The target was subunit IIA of a PTS lactose/cellobiose transporter from Lentilactobacillus. Its binding site was a mostly helical surface, with a hydrophobic patch bordered by charged side chains and a more polar stretch beside it.

Target sequence: MKDAELNQISMTMLSQAGKAKKNIQEALVVMEQSEADADRVAEYLGNAHEALVEAHKAQNRAIKHSDTLTYSLLFTHAQDTLMNTEEGLFLVQHFIKIINNKLK

The starting design was a 75-residue minibinder: MSRDLESALDDIGRVFEIFLDKFAYRFDRLKSTIGSDDPARARVVQHKEERYRLSMILFRRIYDLFVRRLRRRAA

Folding the sequences together gives this model.
């Protein structure tokens, strides 16, 4: 895989992970309000999920060429950023599920 | 505090502790696989340490928000 293509994939991953993180943060802002709008929260978390799907599609393009992949600091950073953002989304969704199951 | 609230706080606390332990374990493994013999690789480790710290701040904010939300619902 050419270095320019790997850089483009990495930047796409970072852009989409950043979009997901922003949407997670907006969902948290909504949830801090006394009468949180559940539809608004679900919309932001859905947007975050869709951005992560796009980031994974980009990552899969790089993985298809795994035999020719060399160590890339930018790609490694993008992968870590993507994984950390996914863990943040998972944590938020899991906590919402606990609250809805225990306090309804 | 109701039993449902106490149970929810316990569950959130347990999940968060397990989550943090797994995240710290993965970070330690990642750091050890990069090594530090090369100045460029040393900069990668430094960036990952900074990102780890920022991620921990975010995860803590998420935890604190949900604890506050639970207590508001119970009040």
């Amino acid at each position: 895989m050419k270095d320019a293509e790997l850089n483009q994939i990495s930047m796409t991953m970072l852009s989409q992970a950043g979009k997901a993180k922003k949407n997670i943060q907006e969902a948290l802002v909504v949830m801090e309000q006394s009468e949180a709008d559940a539809d608004r929260v679900a919309e932001y978390l859905g947007n975050a999920h869709e951005a992560l799907v796009e980031a994974h599609k980009a990552q899969n393009r790089a993985i298809k060429h795994s035999d020719t992949l060399t160590y890339s600091l930018l790609f490694t950073h993008a992968q870590d950023t993507l994984m950390n953002t996914e863990e943040g989304l998972f944590l938020v969704q899991h906590f919402i599920k606990i609250i809805n199951n225990k306090l309804k | 505090m109701s039993r449902d609230l106490e149970s929810a706080l316990d569950d959130i606390g347990r999940v968060f502790e397990i989550f943090l332990d797994k995240f710290a374990y993965r970070f330690d493994r990642l750091k050890s696989t990069i090594g530090s013999d090369d100045p460029a690789r040393a900069r990668v480790v430094q960036h990952k340490e900074e990102r780890y710290r920022l991620s921990m701040i975010l995860f803590r904010r998420i935890y604190d928000l949900f604890v506050r939300r639970l207590r508001r619902r119970a009040a």

All structures and changes in binding described here came from a computational model, and none was observed in an experiment.

Two binder helices met the target at the outset. On the first, Ile12, Val15, Phe16 and Phe19 lay across the target's Leu91, Phe95 and Ile98, while Asp11 paired with target Lys102. The second brought Phe59, Ile62, Tyr63 and Phe66 to the same hydrophobic patch. Each design was made by mutating the best binder so far, called the template, and was compared with it.

The first design put tryptophan in place of Tyr63 and phenylalanine in place of Leu65, a pair predicted to be tolerated. Tryptophan rested on target Phe95 as tyrosine had, and phenylalanine added target Met31 to the leucine's partners, Leu28 and Glu32. Elsewhere, packing on target Gly88, Leu91 and His94 thinned. The larger rings seemed to fit without net benefit, and the template was unchanged.

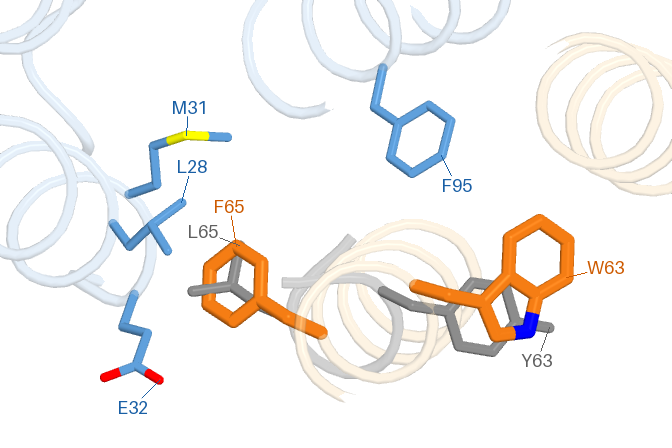
Tryptophan in place of Tyr63 and phenylalanine in place of Leu65, with old side chains gray, new ones orange, and target Leu28, Met31, Glu32 and Phe95 blue. In every panel, a dashed line is a polar contact in that particular model; the text counts only contacts that most of the models share.

Serine in place of Ile12, together with tyrosine in place of Phe59, was disfavored by the calculation. Ile12 had covered target Phe95 and Ile98, and Phe59 had lain against target Glu87, Gly88 and Leu91. The model could not place the mutant reliably. Serine may have removed useful hydrophobic surface, or the tyrosine hydroxyl may have fitted poorly, but the two effects could not be separated.

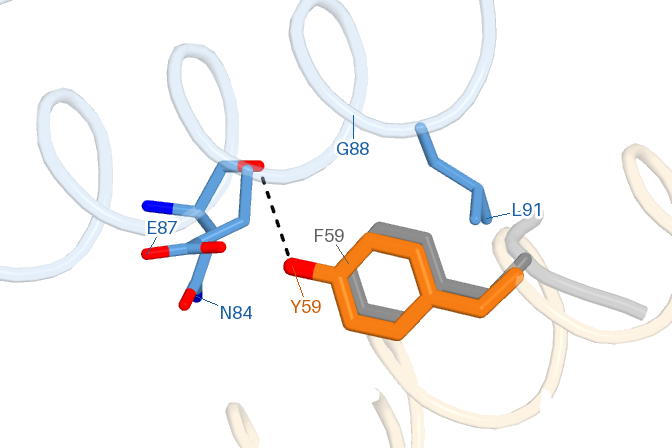
Tyrosine in place of Phe59, beside target Asn84, Glu87, Gly88 and Leu91.

With aspartate in place of Ser7 and tyrosine in place of Phe23, expected affinity stayed about the same. On the first helix, position 7 exchanged a hydrogen bond to target Lys102 for simple packing. Phe23 had only grazed target Asn84, whereas tyrosine hydrogen-bonded to it and leaned on target Glu87. Gain and loss may have cancelled, and neither mutation was kept.

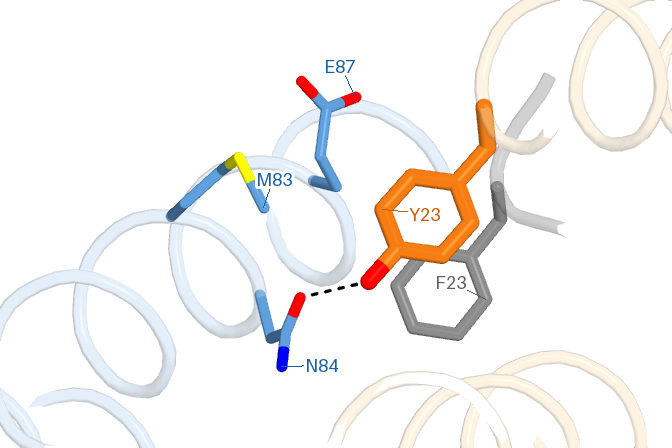
Tyrosine in place of Phe23, near target Met83, Asn84 and Glu87.

Serine in place of Tyr63 was predicted to be damaging. The tyrosine, on the second helix, had packed against target Phe95, and with serine there was no dependable pose. A short polar side chain probably could not cover that exposed aromatic ring as tyrosine or tryptophan had.

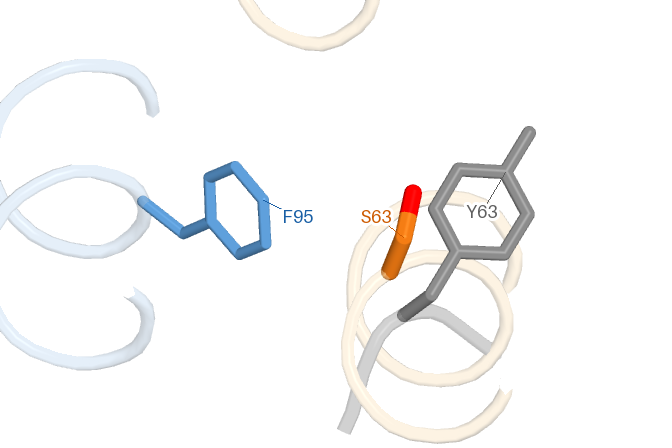
Serine in place of Tyr63, opposite target Phe95.

Glutamate in place of Arg51 made the design more likely to bind, by the model. The arginine, on the second helix, had rested against target His77. Glutamate formed a salt bridge with target Lys21, touched Thr81 and hydrogen-bonded to Asn84. Farther off, binder Leu5, Arg61 and Leu65 gained contacts with target Leu103, Leu28 and Met31, respectively. Reversing the charge plausibly suited a polar region that offered a lysine and hydrogen-bond donors. This design became the template.

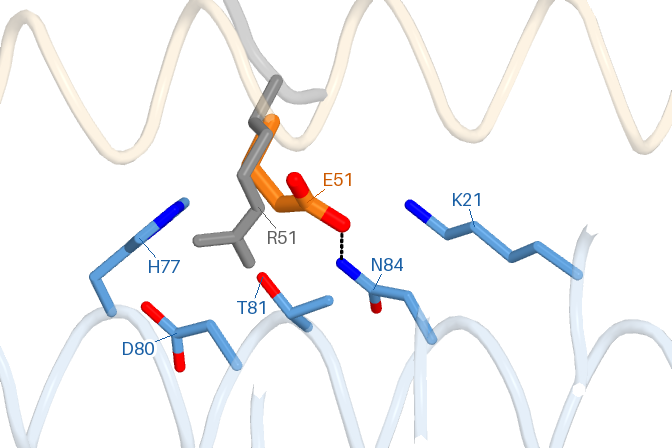
Glutamate in place of Arg51, among target Lys21, His77, Asp80, Thr81 and Asn84.

The calculation was indifferent to arginine in place of Leu65. Leucine had touched target Leu28, Met31 and Glu32; arginine gave up Met31, kept the other two and formed a salt bridge with Glu32. Its long aliphatic stem could apparently stand in for leucine, but binder Arg61 and Ile62 lost contact with target Leu28, perhaps offsetting the new charge pair. Leucine stayed.

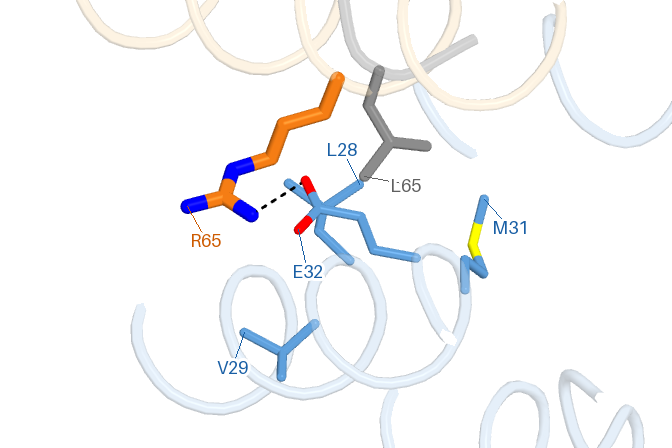
Arginine in place of Leu65, with target Leu28, Val29, Met31 and Glu32.

Lysine in place of Arg61 and leucine in place of Tyr63 were together expected to reduce affinity sharply. Arg61 had lain on target Leu28, while lysine found no stable partner. Leucine still reached target Phe95, though without an aromatic face, and the contacts recently gained by binder Leu5 and Leu65 disappeared. Losing the ring may have mattered, but so large a drop could not be assigned to either mutation alone.

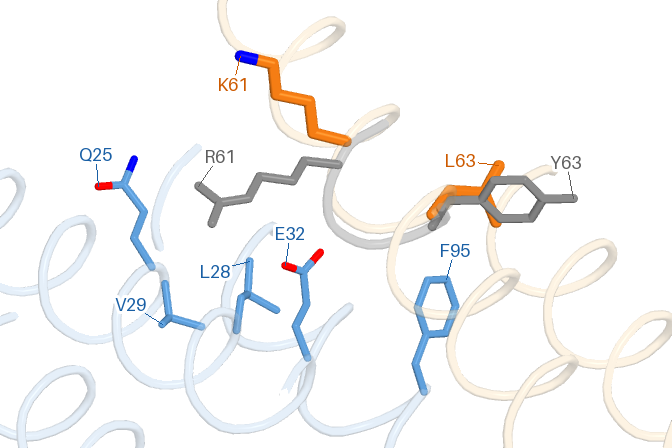
Lysine in place of Arg61 and leucine in place of Tyr63, with target Gln25, Leu28, Val29, Glu32 and Phe95.

A design carrying tyrosine in place of Asp4 and histidine in place of Leu65 was less likely to bind, by the model. Position 4, near the binder's N terminus, only brushed target Lys102 and Leu103 with either residue. Histidine stayed on target Leu28 and Glu32 and hydrogen-bonded to the latter, but lost Met31, while binder Arg61 left target Leu28. Similar losses had been tolerated with arginine at 65, so the contacts did not clearly explain the decline.

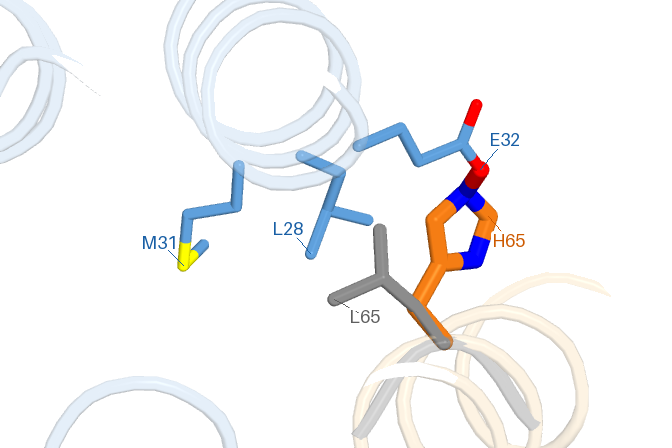
Histidine in place of Leu65, next to target Leu28, Met31 and Glu32.

Glycine in place of Ser55 was predicted to be advantageous. Serine had packed against target Asn84 and hydrogen-bonded to it, and glycine hardly reached it. One helical turn away, however, binder Glu51 gained a hydrogen bond to target His77 and a backbone hydrogen bond with Asn84, while binder Ile12 reached target Ile99. Glycine usually costs a helix some stability, but here removing the side chain may have let its neighbours settle better against the target. The mutation joined Glu51 in the template.

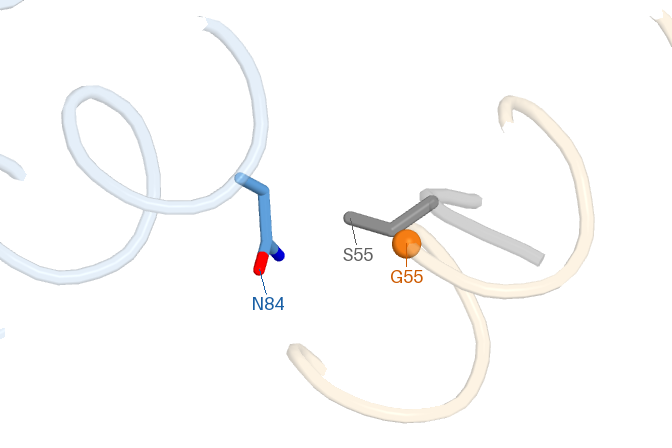
Glycine in place of Ser55, facing target Asn84.

The calculation favored histidine in place of Phe23 combined with leucine in place of Phe59. Position 23 traded packing on target Asn84 for a hydrogen bond to Glu87, a sensible pairing of a donor with a carboxylate. Leucine kept the phenylalanine's contacts with target Glu87 and Leu91 but not Gly88. Along the first helix, Phe19 gained target Phe90 and His94, while Ile12 and Phe16 lost target Ile99 and Phe95, respectively. Neither mutation was tested alone, and both were carried into the template.

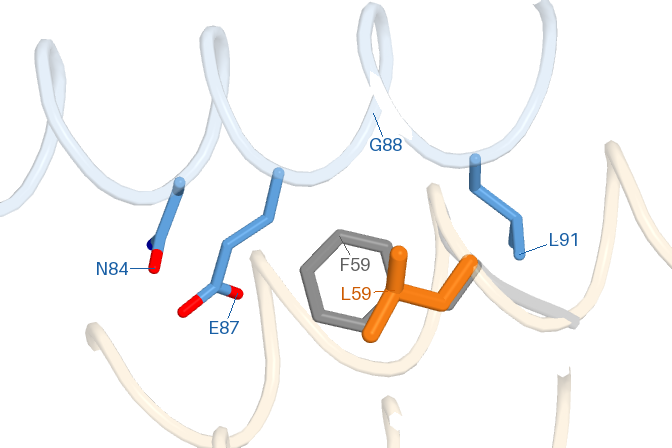
Leucine in place of Phe59, beside target Asn84, Glu87, Gly88 and Leu91.

Tyrosine in place of Phe16, with arginine in place of Leu65, was predicted to be tolerated. Phe16 had sat on target Leu91, which tyrosine only skimmed. Arginine kept the leucine's hold on target Leu28, hydrogen-bonded to Gln25 and formed a salt bridge with Glu32, while binder Arg26 lost its bridge to target Asp80. Extra polar contacts at 65 again came with no net gain, and the template stood.

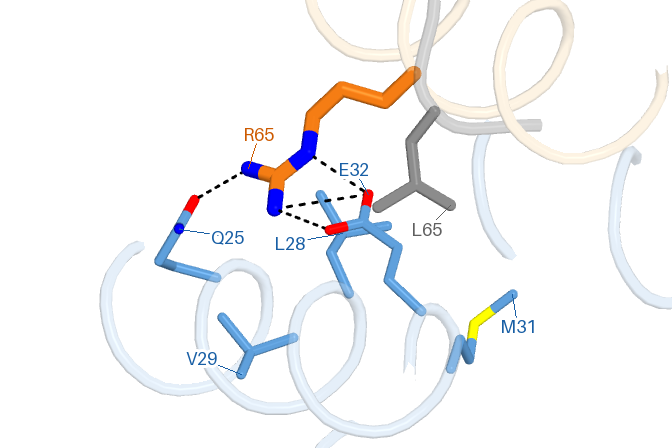
Arginine in place of Leu65, among target Gln25, Leu28, Val29, Met31 and Glu32.

Histidine in place of Arg68 left expected affinity essentially unchanged. The arginine, late in the second helix, had formed a salt bridge with target Glu32, and histidine made no lasting contact. That bridge probably contributed little, as is common where water competes for both charges. The mutation was not adopted.

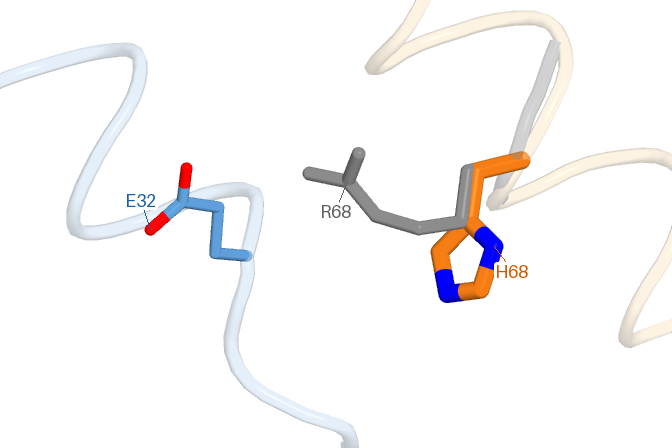
Histidine in place of Arg68, near target Glu32.

With arginine in place of Lys48, the design was about as likely to bind as the template, by the model. Both residues formed a salt bridge from the second helix to target Asp80, although packing shifted from Asp80 to target Thr76. Either positive side chain seemed to serve, and lysine was retained.

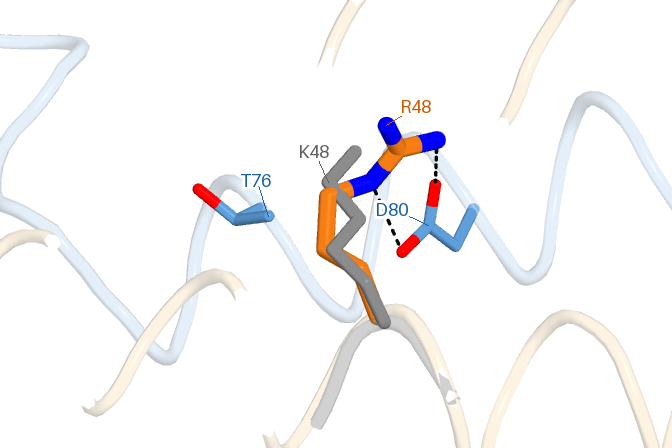
Arginine in place of Lys48, with target Thr76 and Asp80.

Valine in place of Phe66 was expected to reduce affinity. The ring had reached from the second helix to target Met31, Phe95, Ile96 and Ile99, and of these valine touched only Phe95. Binder Ser7 and Ala8 also lost their packing on target Lys102. The short, branched side chain presumably left this hydrophobic pocket underfilled.

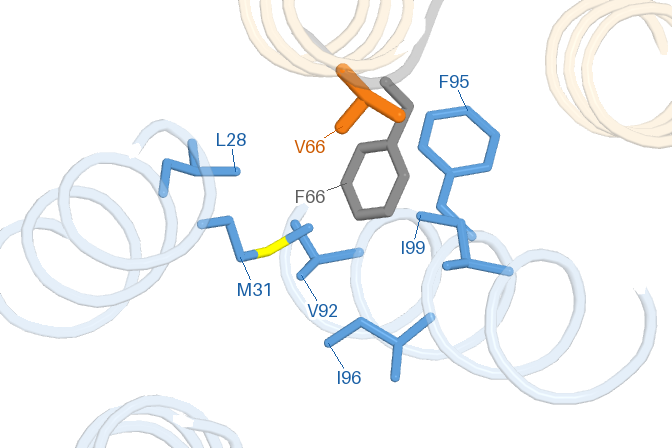
Valine in place of Phe66, among target Leu28, Met31, Val92, Phe95, Ile96 and Ile99.

Leucine in place of Phe66 was strongly disfavored by the calculation. Where phenylalanine had nestled between target Met31, Phe95, Ile96 and Ile99, the leucine design yielded no trustworthy pose, so contacts could not show why it fared worse than valine. The two results suggested that hydrophobicity alone was insufficient and that the pocket suited a broad, flat ring.

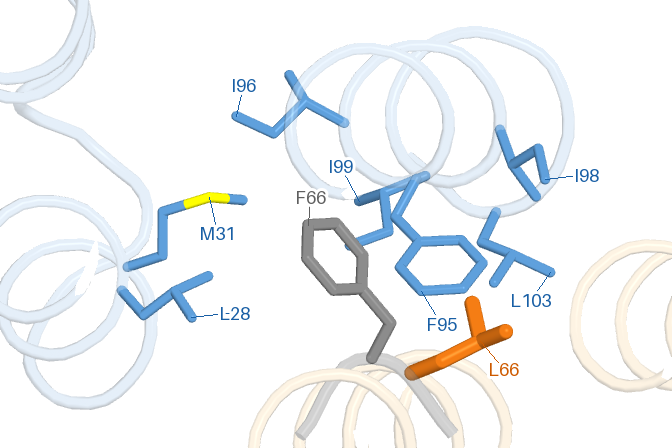
Leucine in place of Phe66, with target Leu28, Met31, Phe95, Ile96, Ile98, Ile99 and Leu103.

Methionine in place of Phe27 was predicted to be damaging. The phenylalanine, on the first helix, had lain against target Asp80, whereas methionine held no consistent contact. Binder Tyr52 gained target Met83, but Arg26 lost its salt bridge to target Asp80, and Phe16 and Phe19 came off target Leu91 and His94, respectively. The rigid ring may have helped seat the whole helix, and it remained in the template.

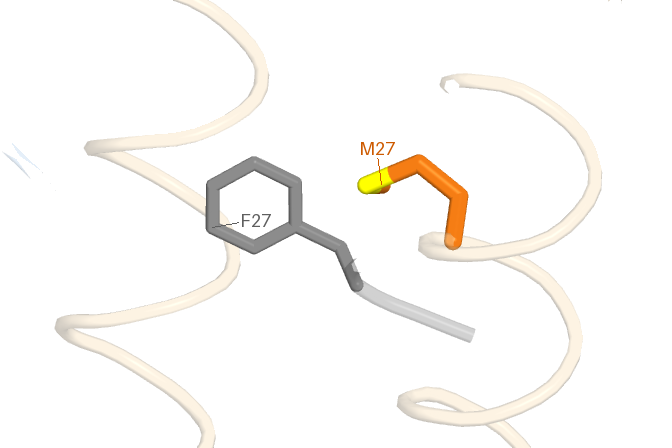
Methionine in place of Phe27, with the old binder laid onto the new pose and no target residue close enough to be drawn.

The best design overall carried histidine in place of Phe23, glutamate in place of Arg51, glycine in place of Ser55 and leucine in place of Phe59. By the model, it was far more likely to bind than the starting design, and its interface was predicted with confidence.

Final sequence: MSRDLESALDDIGRVFEIFLDKHAYRFDRLKSTIGSDDPARARVVQHKEEEYRLGMILLRRIYDLFVRRLRRRAA

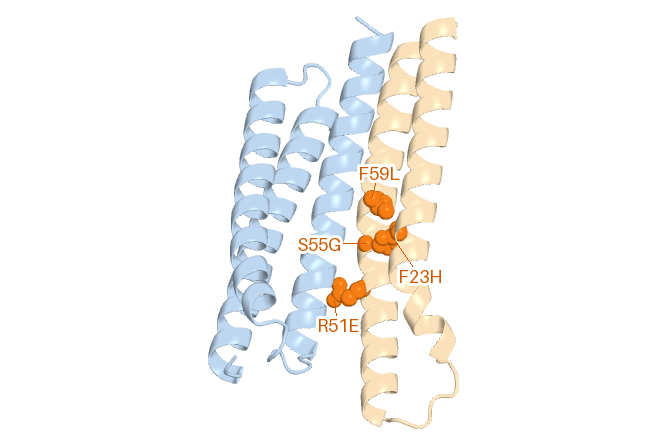
The whole final complex, with the target pale blue, the binder pale orange and the side chains that differ from the start as orange spheres.

The predictions favored a binder that covered the target's hydrophobic patch around Leu91, Phe95, Ile98 and Ile99 with nonpolar side chains from both helices, including Ile12, Val15, Phe19 and Ile62. The clearest preferences were for phenylalanine at binder positions 66 and 27 and a large residue, probably aromatic, at 63. Facing the target's polar stretch from His77 to Glu87, they favored glutamate at 51, glycine at 55 and, as a pair, histidine at 23 with leucine at 59. Either lysine or arginine at 48 suited target Asp80.

Near target Glu32 the model was more permissive: adding a salt bridge from binder position 65 or removing one from 68 made little difference. The changes to avoid, by the calculation, were smaller aliphatic residues at 66, serine at 63 and methionine at 27. Also disfavored, though tested only as pairs, were serine at 12 with tyrosine at 59, tyrosine at 4 with histidine at 65, and especially lysine at 61 with leucine at 63.